# Side-chain changes in a minibinder against a DnaA C-terminal domain-containing protein

Target, a chromosomal replication initiator DnaA C-terminal domain-containing protein from Bacteroidota: MNATIIEIVEKNVCDRYGVKPAMIKQRTRMNVYLIPRQITTTIIDELVKADRTKLMKRYDLDRTSFYNNRRSVNNMRETNIAFAAIYNELKRRSIVDIKANGFSDVLISETA

Starting design, a 71-residue minibinder: SLNGLMQEAFNLLKQIMIVAPEKEAERVKAAVAEVFAIKDKQDKGGDPKEIEKEYRAAIKKAKAFLAELQQ

Structure prediction before any mutation:
């Protein structure tokens, strides 16, 4: 169940930036994967009642890196209007797709 | 070398990803695809002189795009 939700967000973000999902699951020094990887993990953490341990394992992140990624995304959202708008659109599309696949019950932002 | 130019190109794409608005989405994807096409040639053992020329052209285009976005 959680893997399907993760894949929905992952596909939406990667399609937006023209990168392959397989490449954001690994630690890499290639800066082109950094933004899609950070957005993906932060959206999932924000949207769903997800097991953070599973999320970190999927993306090969330790706890410090996971929270640093989230902090970096949130800083960019606060300082760049275009980035915030893209983040919110990817989140919005992901919510629509998650609901369309029958997972409405796991969404955090919709039920609070 | 070639890896240095590749890293410079991808760093410019990262900066573009941060600042480019939604209406520029197709231009961003095209810029990403262009640099990956060059990298694919490099990985397959293409002519280093041609690959260097292609990276330098892509870097010049990416710098111009980033400058446009920051105006």
């Amino acid at each position: 169940m959680n893997a399907t939700i993760i894949e929905i967000v992952e596909k939406n973000v990667c399609d937006r930036y023209g990168v392959k999902p397989a490449m954001i699951k690994q630690r890499t020094r290639m800066n082109v994967y950094l933004i899609p990887r950070q957005i993906t993990t932060t959206i999932i953490d924000e949207l769903v009642k997800a097991d953070r341990t599973k999320l970190m394992k999927r993306y090969d992140l330790d706890r410090t890196s996971f929270y640093n990624n989230r902090r970096s995304v949130n800083n960019m959202r606060e300082t760049n209007i275009a980035f915030a708008a893209i983040y919110n659109e990817l989140k919005r599309r992901s919510i629509v797709d998650i609901k369309a696949n029958g997972f409405s019950d796991v969404l955090i932002s919709e039920t609070a | 070398s070639l890896n240095g130019l590749m890293q410079e190109a991808f760093n410019l794409l990262k900066q573009i990803m941060i600042v480019a608005p939604e209406k520029e989405a197709e231009r961003v994807k095209a810029a990403v695809a262009e640099v990956f096409a060059i990298k694919d040639k490099q990985d397959k053992g293409g002519d280093p002189k041609e690959i260097e020329k292609e990276y330098r052209a892509a870097i010049k285009k990416a710098k111009a795009f980033l400058a446009e976005l920051q105006q």

The site combined a hydrophobic patch (target Met30, Val32, Tyr33, Ile35, Pro36 and Met76) with a neighbouring stretch from Arg16 to Gly18. Binder helix 1 lay mainly over the patch, while helix 2 ran from Arg16 toward Met30. All structures and binding effects described here were computed, and no design was made or assayed.

## Helices 1 and 2 around target Tyr17 and Val32

The first variant changed binder phenylalanine 36, which packed against target Val32 and Tyr33, to leucine. This was predicted to strengthen binding, and the variant became the working design. Leu36 only grazed target Gly18, Val32 and Tyr33, so the gain may have reflected an easier fit for a smaller hydrophobic side chain.

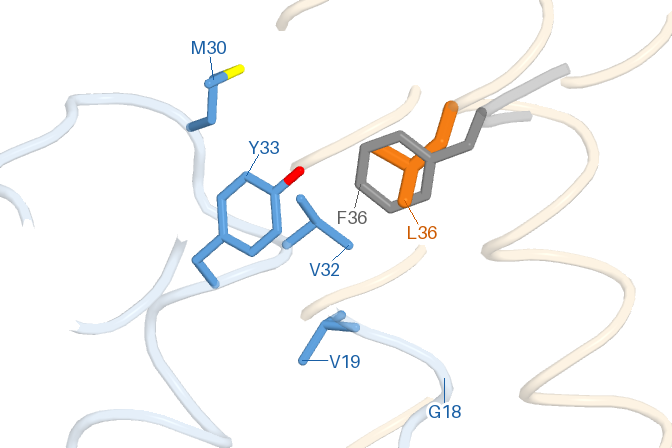
Phenylalanine 36 to leucine near target Val32 and Tyr33, with the old side chain gray, the new one orange and target residues blue. Each close-up shows one of several predicted models, with close polar atoms joined by dashes; a bond that most other predictions lack is treated as absent in the text.

In helix 1, leucine 13 was changed to methionine and methionine 17 to leucine. Both had touched target Val32, and Met17 also met target Tyr17, Ile35 and Pro36. By the model, this variant was far less likely to bind, and it had no reliable placement. Branched leucine may have fitted poorly where flexible methionine lay, although the changes were not separated.

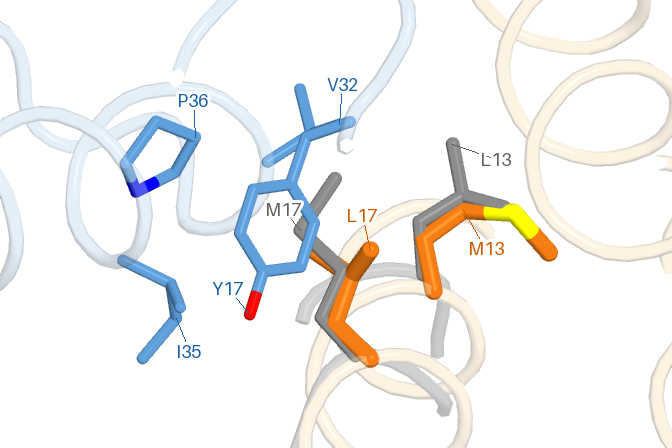
Methionine 17 to leucine and leucine 13 to methionine, beside target Tyr17, Val32, Ile35 and Pro36.

Alanine 25 to glutamate was paired with lysine 29 to asparagine. Ala25 had brushed target Arg16, and Lys29 had rested on target Arg16, Tyr17 and Gly18. The pair was predicted to be very damaging. No dependable complex emerged; one possibility is that asparagine was too short to replace lysine's packing.

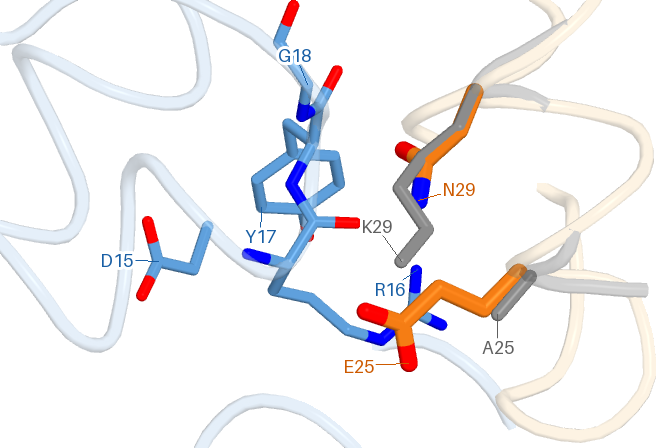
Lysine 29 to asparagine and alanine 25 to glutamate, overlaid on the earlier pose near target Arg16, Tyr17 and Gly18.

Another variant took alanine 25 to methionine and leucine 36 to tyrosine, replacing light contacts with target Arg16 and with target Gly18, Val32 and Tyr33, respectively. Predicted binding weakened greatly, and the binder's position was uncertain. Either larger side chain could have crowded the interface.

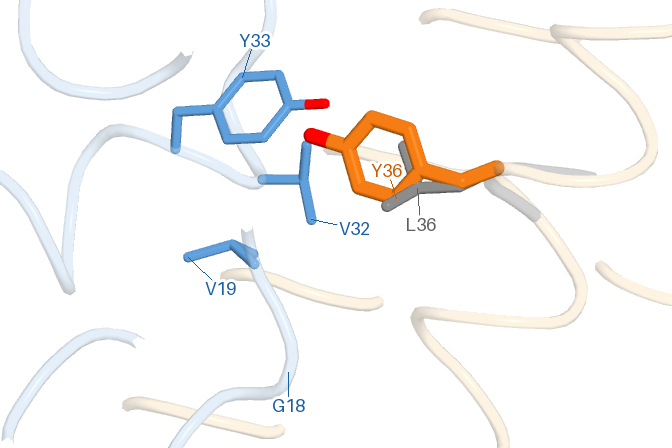
Leucine 36 to tyrosine, overlaid on the earlier pose beside target Gly18, Val32 and Tyr33.

Lysine 29, lying along target Arg16 to Gly18, was changed to methionine, and leucine 36, near target Val32 and Tyr33, to tryptophan. Together they were predicted to be very harmful. The binder adopted a different pose, with Met29 on target Ile35, Met76 and Phe83, and Trp36 on target Arg16 and Ile86. The original arrangement may not have accommodated the bulky ring or the lost charge.

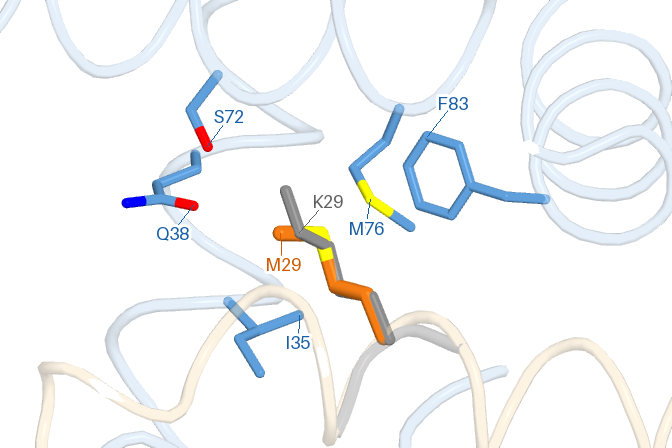
Lysine 29 to methionine near target Ile35, Met76 and Phe83, with the old binder overlaid on the new pose.

Lysine 14, which packed on target Asn31, Leu34 and Ile35, was changed to arginine, while leucine 36, at the edge of target Val32 and Tyr33, reverted to phenylalanine. The model made this variant less likely to bind. Arg14 lacked the Leu34 contact, and Phe36 packed on target Met30, Val32 and Tyr33. Given the earlier preference for leucine, the reversion alone might have explained the decline.

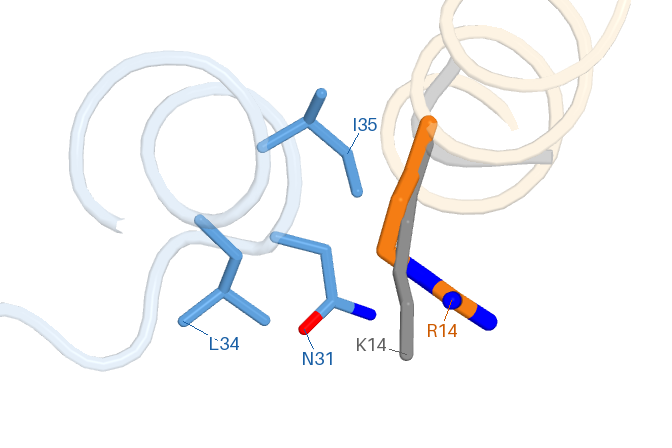
Lysine 14 to arginine beside target Asn31, Leu34 and Ile35.

## The helix 1 tip and the surface near target Arg16

Isoleucine 18, in contact with target Ile35 and Met76, was changed to leucine. The change was predicted to be tolerated, with no clear gain, and was not kept. Leu18 additionally reached target Phe83, and the backbones of binder Met17 and Ala20 hydrogen-bonded to target Tyr17 and Arg16, respectively. These gains were perhaps offset by the loss of binder Asn11's hydrogen bond to target Asn31 and binder Leu13's contact with target Val32.

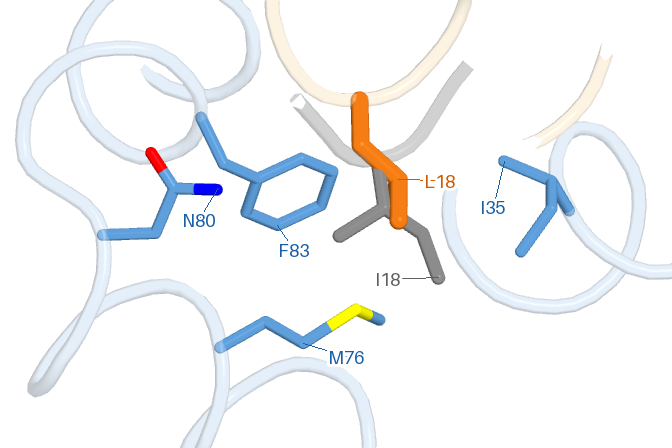
Isoleucine 18 to leucine among target Ile35, Met76 and Phe83.

Alanine 25 to valine came with glutamine 42 to glutamate. Ala25 had only skimmed target Arg16, and Gln42 had no persistent target contact. The combination was predicted to be advantageous, and both changes entered the working design. Val25 packed on Arg16, plausibly against its aliphatic stem, while Glu42 made no lasting contact and binder Lys39 left target Met30. The new packing was the more visible explanation, but was not tested alone.

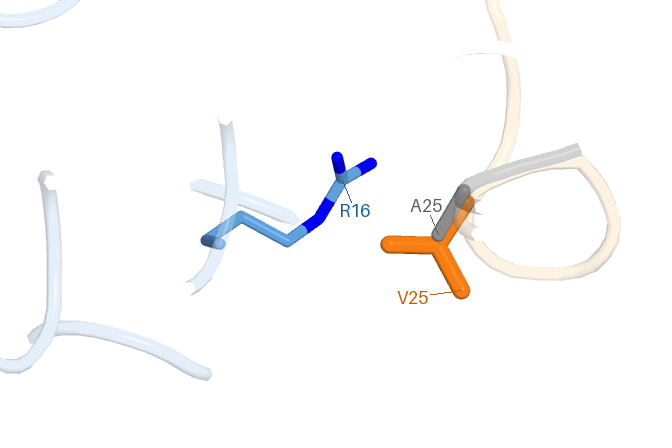
Alanine 25 to valine beside target Arg16.

Isoleucine 18, still against target Ile35 and Met76, was again changed to leucine, now with alanine 62 to leucine in helix 3, which had no steady target contact. Binding was predicted to strengthen, and both were carried forward. Leu18 reached target Phe83, the two backbone hydrogen bonds reappeared, and binder Val19 met target Ala82, although binder Lys14 lost target Leu34. Leu62 stayed out of the interface. Since Leu18 alone had been neutral, the gain may have depended on Leu62 supporting the fold or on the intervening changes.

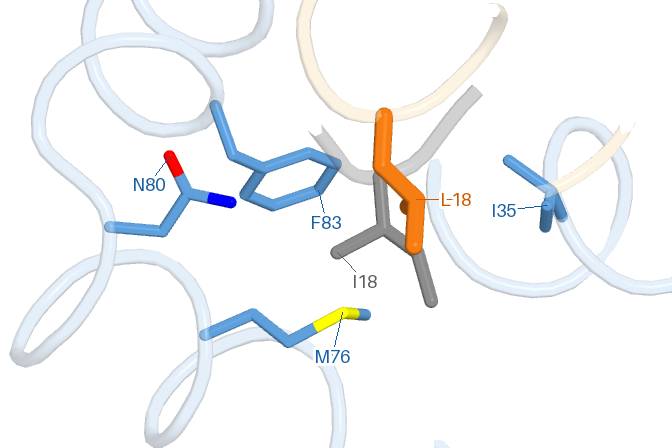
Isoleucine 18 to leucine near target Ile35, Met76, Asn80 and Phe83.

Leucine 18 was returned to isoleucine and valine 19 changed to phenylalanine; they had packed on target Ile35, Met76 and Phe83, and on target Ala82, respectively. This pair was predicted to weaken binding. Ile18 lost Phe83, and Phe19 only grazed target Asn80 and Ala82. Both backbone hydrogen bonds and a salt bridge from binder Glu22 to target Arg93 disappeared. Although binder Lys14 and Met17 regained some packing, the helix tip appeared less well seated.

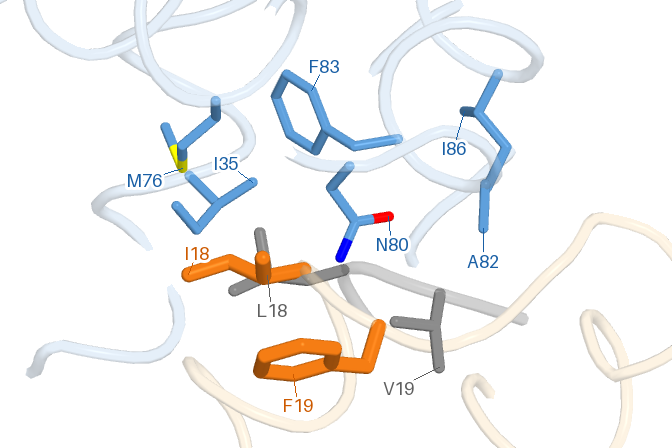
Leucine 18 to isoleucine and valine 19 to phenylalanine, near target Ile35, Met76, Asn80, Ala82 and Phe83.

## The loop and its flanking helices

Alanine 20, the loop residue whose backbone bonded to target Arg16, was changed to glycine. This was predicted to be harmless but no real improvement, so alanine stayed. Gly20 kept the hydrogen bond, as expected for an interaction needing no side chain, and binder Leu36 gained packing on target Val32.

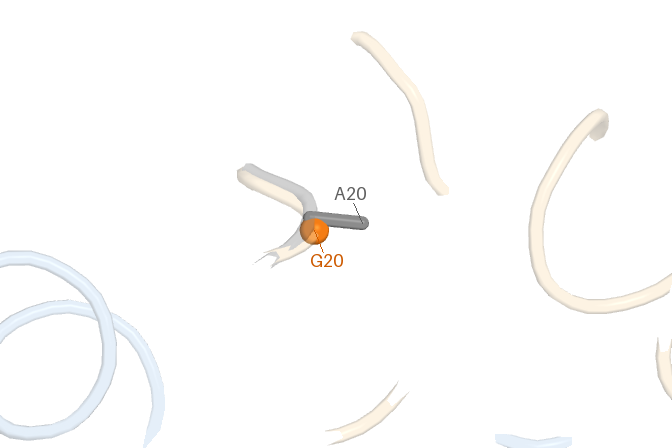
Alanine 20 to glycine, with no target residue close enough to be drawn.

Alanine 20 to glutamate and valine 25 to arginine altered both the backbone partner of target Arg16 and a side chain packed against it. The variant was far less likely to bind, by the model. Glu20 kept the hydrogen bond and added a salt bridge to Arg16, but Arg25 scarcely reached that residue. Lost packing and a nearby like charge may have outweighed the bridge, though Glu20 could also have contributed.

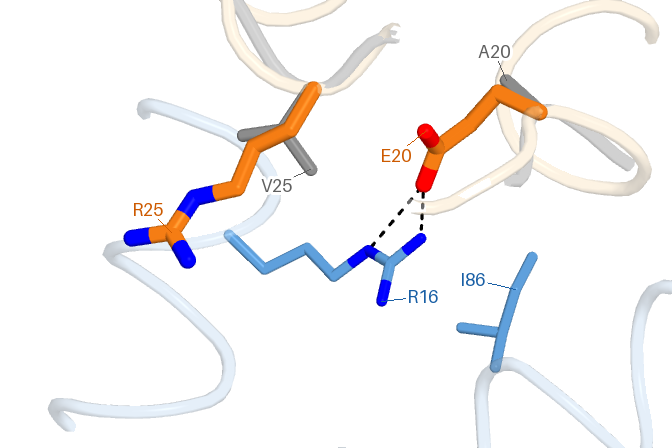
Alanine 20 to glutamate and valine 25 to arginine, near target Arg16 and Ile86.

Methionine 17 and lysine 29 were each changed to tryptophan. Met17 had bonded to target Tyr17 through its backbone and packed on target Tyr17, Val32 and Ile35; Lys29 had rested on target Tyr17 and Gly18. A large weakening of binding was predicted. In a different pose, Trp17 met target Ala85 and Asn88 and hydrogen-bonded to Glu89, while Trp29 lay on target Arg16, Glu89, Leu90 and Arg93. The original site probably lacked room for one or both rings.

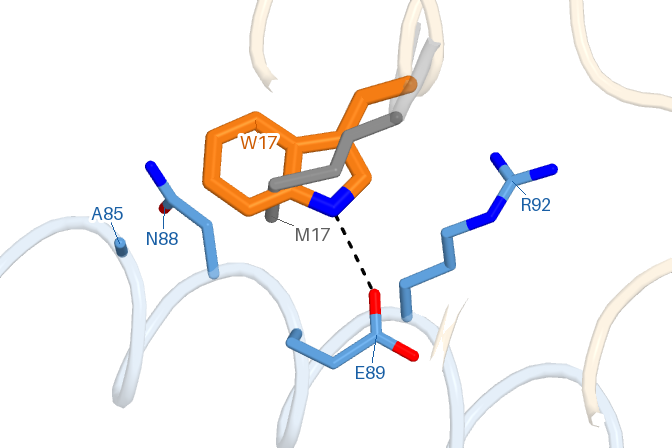
Methionine 17 to tryptophan near target Ala85, Asn88 and Glu89, with the old binder overlaid on the new pose.

Lysine 29, packed on target Tyr17 and Gly18, was changed by itself to glutamate. The charge reversal was predicted to be severely damaging. The binder shifted, leaving Glu29 salt-bridged to target Arg93 but pressed against the like charge of target Glu89. Lysine's length, its positive charge or both apparently helped hold the original pose.

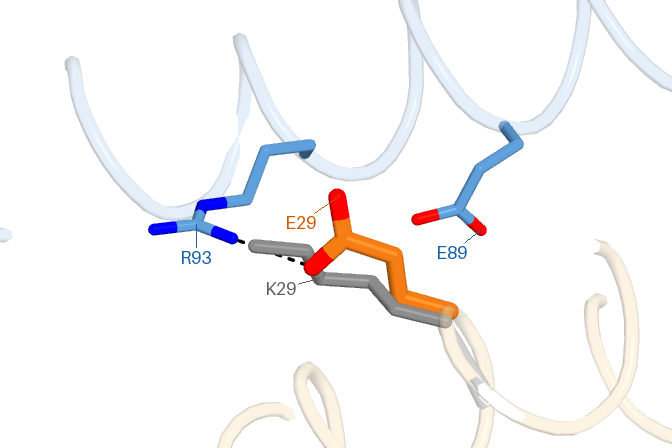
Lysine 29 to glutamate near target Glu89 and Arg93, with the old binder overlaid on the new pose.

Valine 19 to asparagine accompanied alanine 20 to glutamate, at residues that had packed on target Ala82 and bonded to target Arg16, respectively. The predicted effect was very harmful. Asn19 hydrogen-bonded to target Asn80, Glu20 formed a salt bridge with Arg16 and touched target Ile86, and binder Asn11 and Met17 regained earlier contacts. However, both backbone hydrogen bonds were lost, as was the packing of binder Lys29 on target Tyr17 and binder Leu36 on target Tyr33. The new polar contacts seemingly came at the expense of the overall fit.

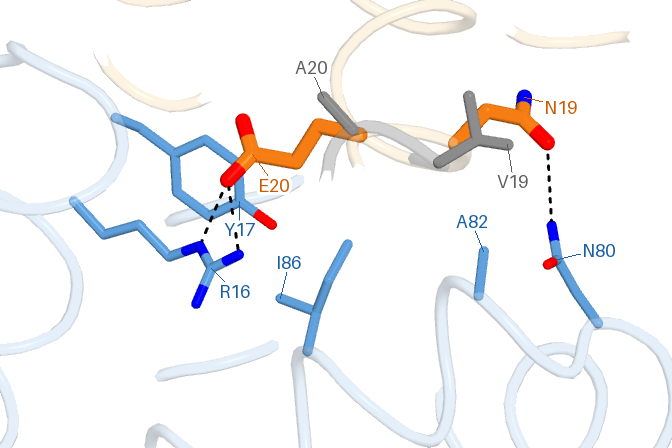
Alanine 20 to glutamate and valine 19 to asparagine, near target Arg16, Asn80, Ala82 and Ile86.

Methionine 17, nestled among target Tyr17, Val32 and Ile35, was changed to tryptophan alone. Binding was predicted to weaken sharply, and the model found no convincing pose. This change therefore sufficed for a large loss, probably because the rigid ring could not occupy methionine's space.

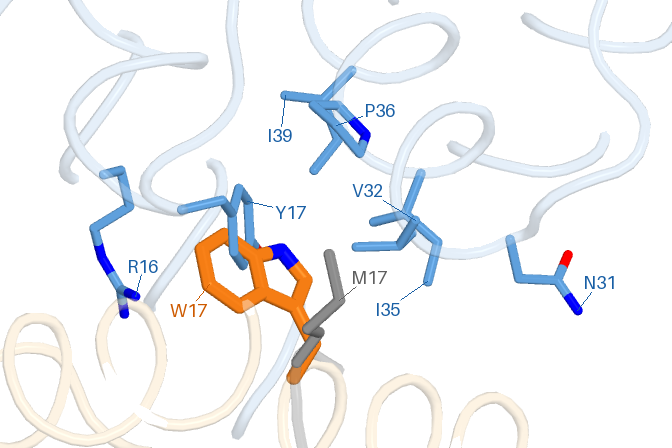
Methionine 17 to tryptophan, overlaid on the earlier pose among target Tyr17, Val32, Ile35 and Pro36.

## The interface as a whole

The best design carried five changes: phenylalanine 36 to leucine, alanine 25 to valine, glutamine 42 to glutamate, isoleucine 18 to leucine and alanine 62 to leucine. Its interface was modelled with confidence, and it was predicted to be far more likely to bind than the starting design.

Best design: SLNGLMQEAFNLLKQIMLVAPEKEVERVKAAVAEVLAIKDKEDKGGDPKEIEKEYRAAIKKLKAFLAELQQ

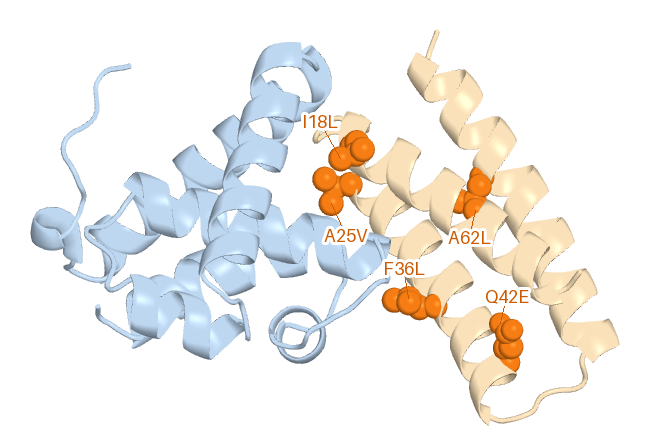
The whole final complex, with the target pale blue, the binder pale orange and side chains differing from the start as orange spheres.

The predictions favored a flexible methionine at binder position 17, among target Tyr17, Val32 and Ile35, and a long, positive lysine at 29, across target Tyr17 and Gly18. Modest hydrophobic side chains suited the surrounding positions: Leu36 on target Tyr33 and, with less direct evidence, Leu18 on target Phe83, Val19 on target Ala82 and Val25 on target Arg16. Binder Phe10, Leu13, Lys14, Val32 and Lys39 covered the patch from target Met30 to Ile35. In the loop, alanine or glycine at 20 preserved the backbone bond to target Arg16, while Glu22 paired with target Arg16 and Arg93.

The predictions disfavored tryptophan at 17, glutamate at 29 and aromatic rings at 36. Every variant that replaced Met17 or Lys29 fared far worse, as did both pairs containing Glu20, so a new salt bridge was not worth disturbing the close hydrophobic fit and backbone hydrogen bonds.